# Mutating a minibinder against a Neptunomonas Crp/Fnr regulator

The target is a Crp/Fnr family transcriptional regulator from Neptunomonas.

Target sequence: MASELLNNQLLFTDDSPFSLLNESRRLQLSKDMKSSKLSSGEIIHQAGDTAEGIFCVLSGVVRFSSSDSEGRYTLVQDLLPGDWFGFMGYFGEGTRPQDANALESCHVAFMKGVYLDEILDEYPEIYRSILRQVALYSTDFFDRYFGAVNLSLRTRIAQMLLKVAQWQSTQALNITQTDLASLLGVTREAVGVHLNELQNIGAIELGYKKIKLKDPTLLSAHFS

Starting binder sequence: DREELRRRVERYQARLSALFDRLLDDFENAGGESAKAGSRKARKEVEAFLSAQSKLFHAIMNS

All structures and binding outcomes here come from computed models of the interface, not from measurements.

1. A35S is predicted to favor binding and becomes the template, the design on which further mutations are made. In the binder's second helix, A35 only grazes target D121 and P124, and S35 has no stable partner. Elsewhere, binder S34, F57 and H58 pick up target P124, V76 and P97, respectively, while binder M61 loses target S67, D68 and L75. The benefit may therefore be indirect.

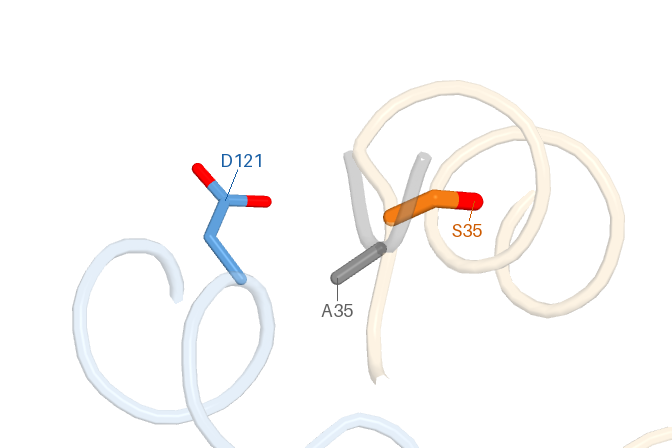
A35S beside target D121, with the old side chain gray, the new one orange and the target blue. Only one of the repeated predictions is pictured each time, with dashes for its possible hydrogen bonds; only those that persist from model to model count as bonds in the text.

2. Predicted binding with R2M and F57R worsens sharply. In the template, binder R2 hydrogen-bonds to the backbone of target Y145, and binder F57 rests against target V76, Q98 and F141. The candidate cannot be placed reliably. Losing that bond or putting a charge against a largely nonpolar patch could each be responsible.

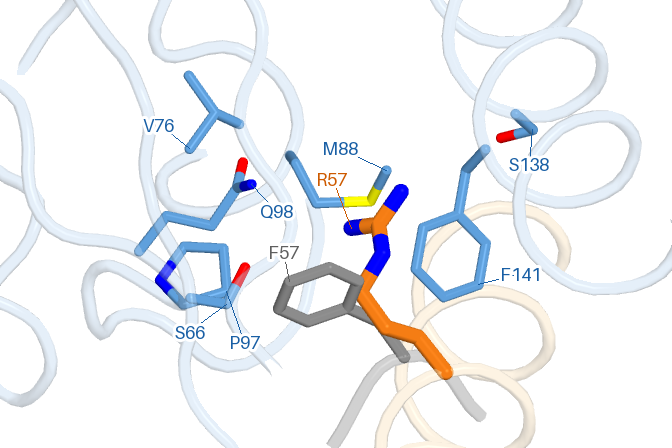
F57R among target residues including V76, M88, Q98 and F141.

3. Carrying R6Y, V46L and S51D, the binder is impaired in modelled binding relative to the template. Binder Y6 still touches target F146 but loses arginine's hydrogen bond to its backbone. Binder L46 reaches beyond target Y127 to F91, I130 and L131. Binder D51 replaces a hydrogen bond to target E93 with a nearby like charge. These polar penalties plausibly outweigh the added packing.

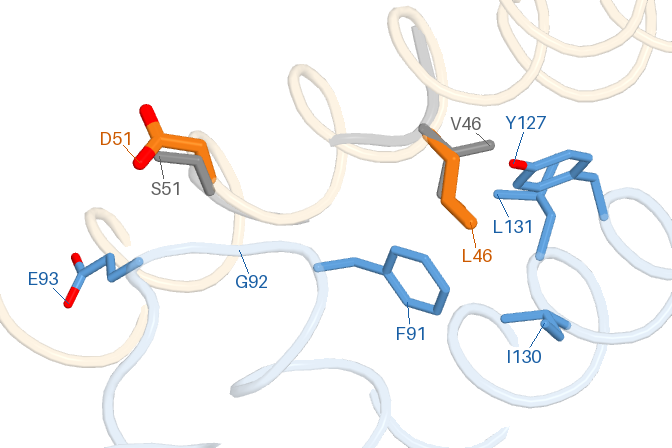
V46L and S51D with target F91, E93, Y127, I130 and L131.

4. For Q13M, the computed verdict is strongly detrimental. Binder Q13, in the first helix, only brushes target T139 and F142, yet methionine leaves the complex without a trustworthy arrangement. The contacts do not explain this.

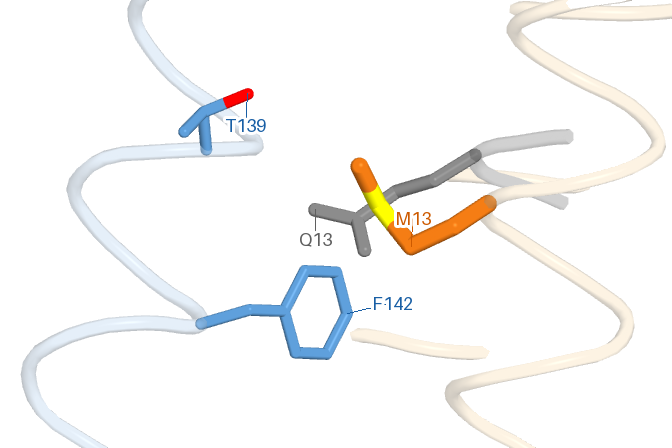
Q13M near target T139 and F142.

5. Setting L19D, A42N and S51D against the template, the predicted advantage goes heavily to the template. Binder L19 and A42 lie against target L131 and Y127, respectively, and binder S51 hydrogen-bonds to target E93. The candidate has no dependable placement. Polar groups at hydrophobic contacts and repulsion from E93 are likely costs, though they cannot be separated.

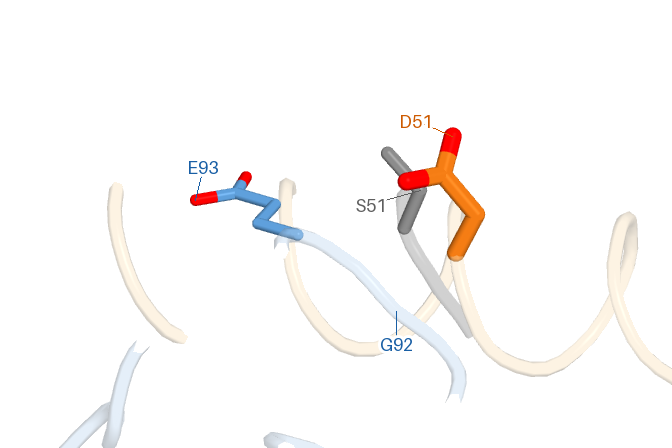
S51D beside target G92 and E93.

6. Carrying R6V, the binder is expected to bind far worse than the template. Binder R6 lies against target F146 and hydrogen-bonds to its backbone; with valine, no convincing complex emerges. Tyrosine kept the packing in candidate 3, so valine may lack reach as well as a hydrogen-bond donor.

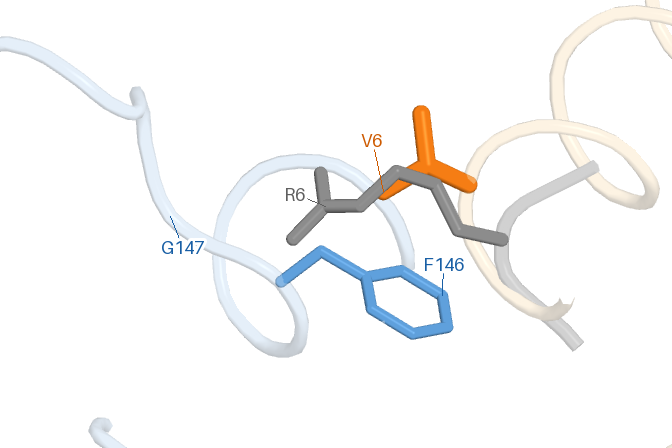
R6V overlaid on the template's pose, with target F146 and G147.

7. S39M is predicted to be very unfavorable for binding. Binder S39, early in the second helix, hydrogen-bonds to the backbone of target L120, and the mutant's position on the target is uncertain. Methionine has no hydroxyl to make that bond and may be too large for so close an approach.

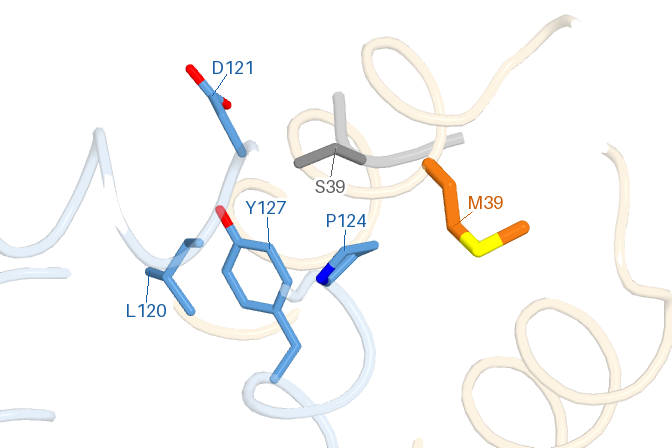
S39M overlaid on the template's pose, with target L120, D121, P124 and Y127.

8. Modelled binding with L56M worsens greatly. Binder L56, late in the second helix, leans on target F142, and methionine yields no reliable pose. Both residues are hydrophobic, so leucine's branched shape may matter, but that contact hardly explains so large a loss.

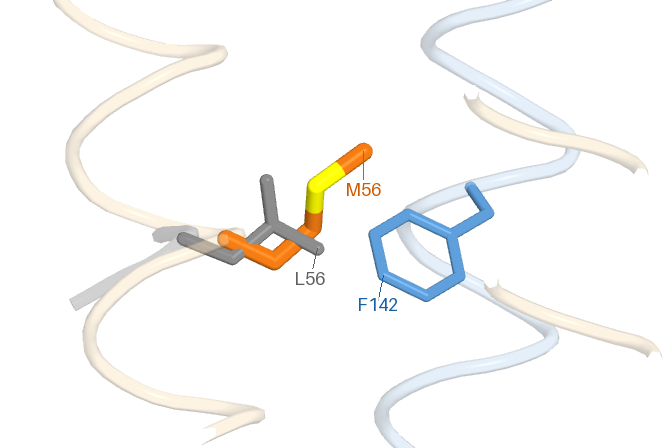
L56M beside target F142.

9. With L50F and Q53A, the binder is improved in predicted binding, and both mutations enter the template. Binder L50 touches target F91 and V134; F50 keeps these and adds M88, I130 and L131. Binder Q53 only skims target M88 and S138, and A53 remains marginal. The ring probably fills this hydrophobic patch better, perhaps with alanine making room, but neither mutation is tested alone.

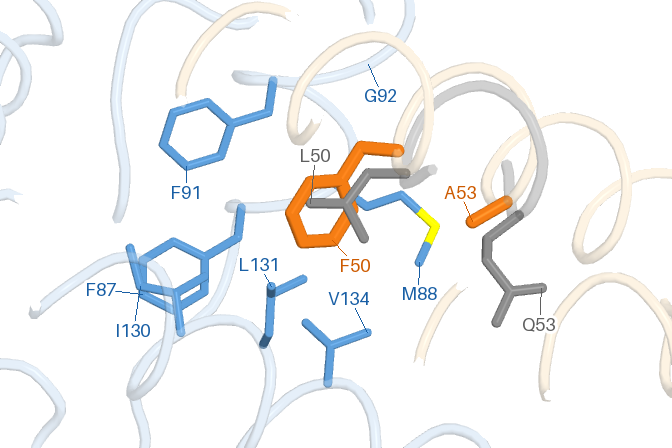
L50F and Q53A with target residues including M88, F91, I130, L131 and V134.

10. The computed verdict on L16F, L24Y and I60Y is severely detrimental. Binder F16 retains target L131 and A135, and binder Y24 retains target R128, so the rings find no new partners. Binder Y60 keeps target F141 and Y145 but loses F142, while nearby binder F57 trades target M88 and S138 for Q98. The added bulk may unsettle the packing around the target's aromatic residues.

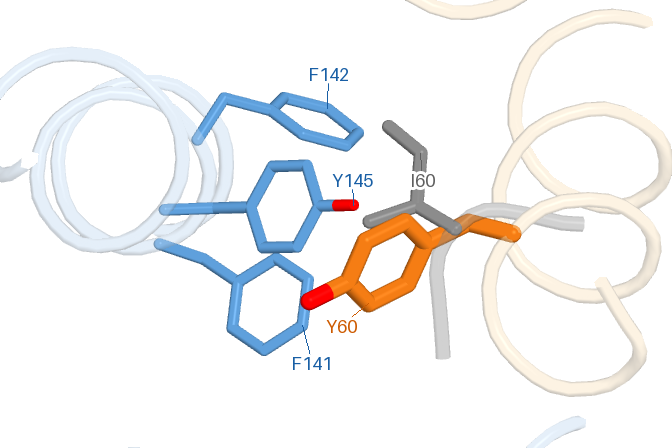
I60Y with target F141, F142 and Y145.

11. Comparing R2L, A53M and S54M with the template gives the template a large predicted advantage. Binder L2 keeps target V149 but loses arginine's hydrogen bond to Y145. Binder M53 reaches target M88 and V134, and binder M54 extends beyond M88 to target E93 and P97. However, the binder shifts, parting its Y12 from target S138 and its L16 from target A135. The local gains seem to come at the first helix's expense.

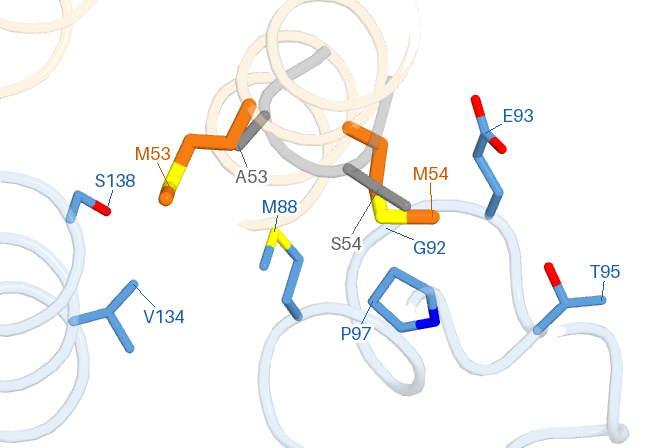
S54M and A53M with target residues including M88, E93, P97 and V134.

12. Bearing R2I and S39Y, the binder is predicted to bind much worse than the template. Isoleucine cannot reproduce the hydrogen bond from binder R2 to target Y145. Binder S39 now sits lightly against target L120, D121, P124 and Y127, where tyrosine may not fit. No credible pose results, echoing S39M, although either mutation could contribute.

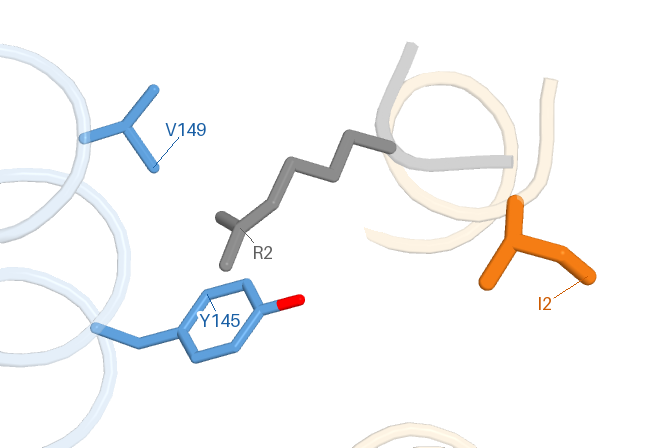
R2I overlaid on the template's pose, with target Y145 and V149.

13. Together, L5K, Y12E and L16A are unfavorable for modelled binding. Binder L5 is peripheral, but Y12 hydrogen-bonds to target S138 and lies against F142, and binder L16 covers target L131 and A135. None of the replacements holds a lasting contact. Other first-helix residues gain partners, apparently too little to replace the lost aromatic and aliphatic surface.

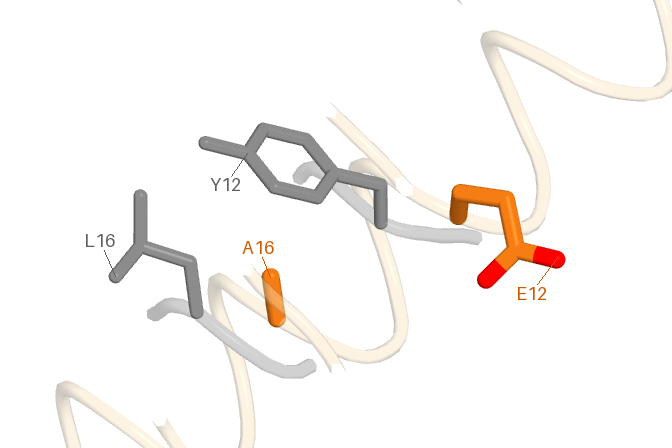
Y12E and L16A, with the old binder overlaid on the new pose and no target residue near enough to draw.

14. Predicted binding with S39D worsens steeply. Binder S39 lies near target L120 and D121, and aspartate leaves the binding mode unresolved. Unlike methionine or tyrosine, it adds little bulk, so repulsion from D121 or loss of the hydroxyl donor is the likelier cause.

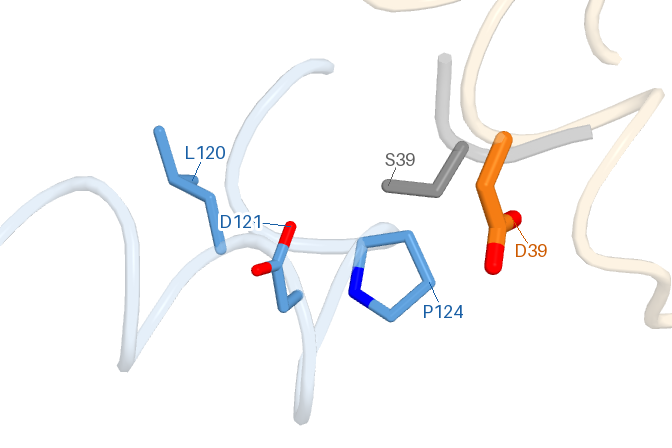
S39D near target L120, D121 and P124.

15. Carrying F27D, G38R and S54F, the binder is improved in computed binding and becomes the template. Binder F27 touches target P124 and E125; D27 keeps E125 and forms a salt bridge with target R128. Binder R38 meets target P124, where glycine had no stable contact. Binder F54 extends serine's contact with target M88 to E93, R96 and P97. Binder S35 also gains a hydrogen bond to the backbone of target D121. Charge pairing and broader packing may both help, with no single mutation isolated.

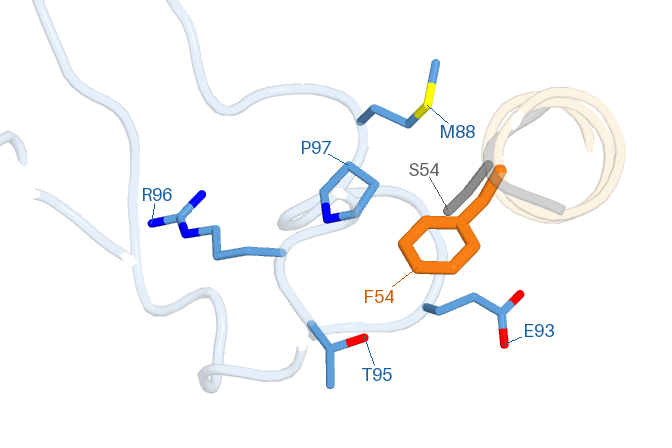
S54F with target M88, E93, T95, R96 and P97.

16. For H58N, the predicted effect is inconsequential, and the template keeps histidine. Binder H58 hydrogen-bonds to the backbone of target P97, which N58 scarcely reaches. That bond to a target loop appears to contribute little.

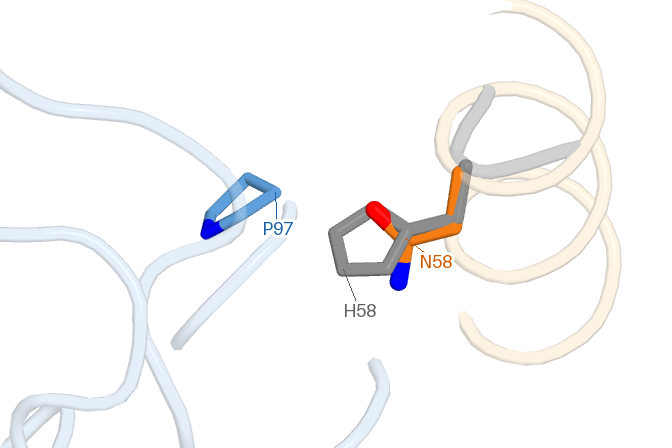
H58N beside target P97.

The best design is candidate 15, which combines A35S, L50F, Q53A, F27D, G38R and S54F and is predicted to bind far better than the start.

Final binder sequence: DREELRRRVERYQARLSALFDRLLDDDENAGGESSKARSRKARKEVEAFFSAAFKLFHAIMNS

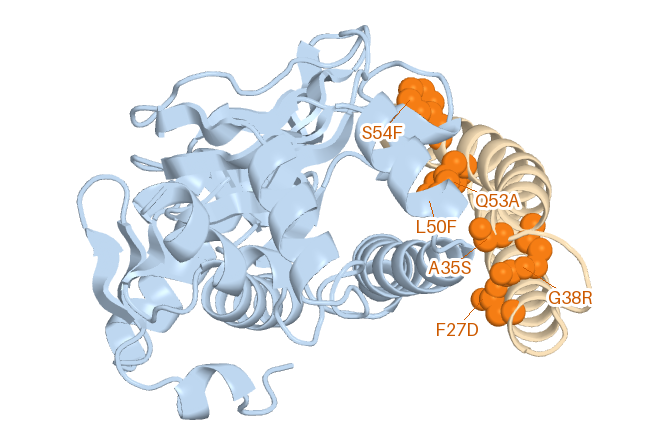
The final complex, with the target pale blue, the binder pale orange and side chains that differ from the start as orange spheres.

The predictions favor a hydrophobic face spanning both binder helices. Phenylalanines at binder positions 50 and 54, each introduced alongside other mutations, cover the target from L131 and V134 across M88 to P97. Binder Y12, L56, F57 and I60 gather around target F142, while binder L16 and L19 cover target L131. Around this core, the models favor a long hydrogen-bond donor at binder R6, small hydroxyl side chains at binder S35 and S39 near target D121, and a neutral donor at binder S51 for target E93. Binder D27 opposite target R128 also appears to suit the surface.

The predictions argue against acids facing target D121 or E93, bulk at binder position 39, and charges in the hydrophobic face. They also favor keeping binder Q13 and L56, for less obvious reasons, and every candidate that replaces binder R2 fares much worse, though always with other mutations present. Larger side chains seem to help where they add packing while leaving both helices seated.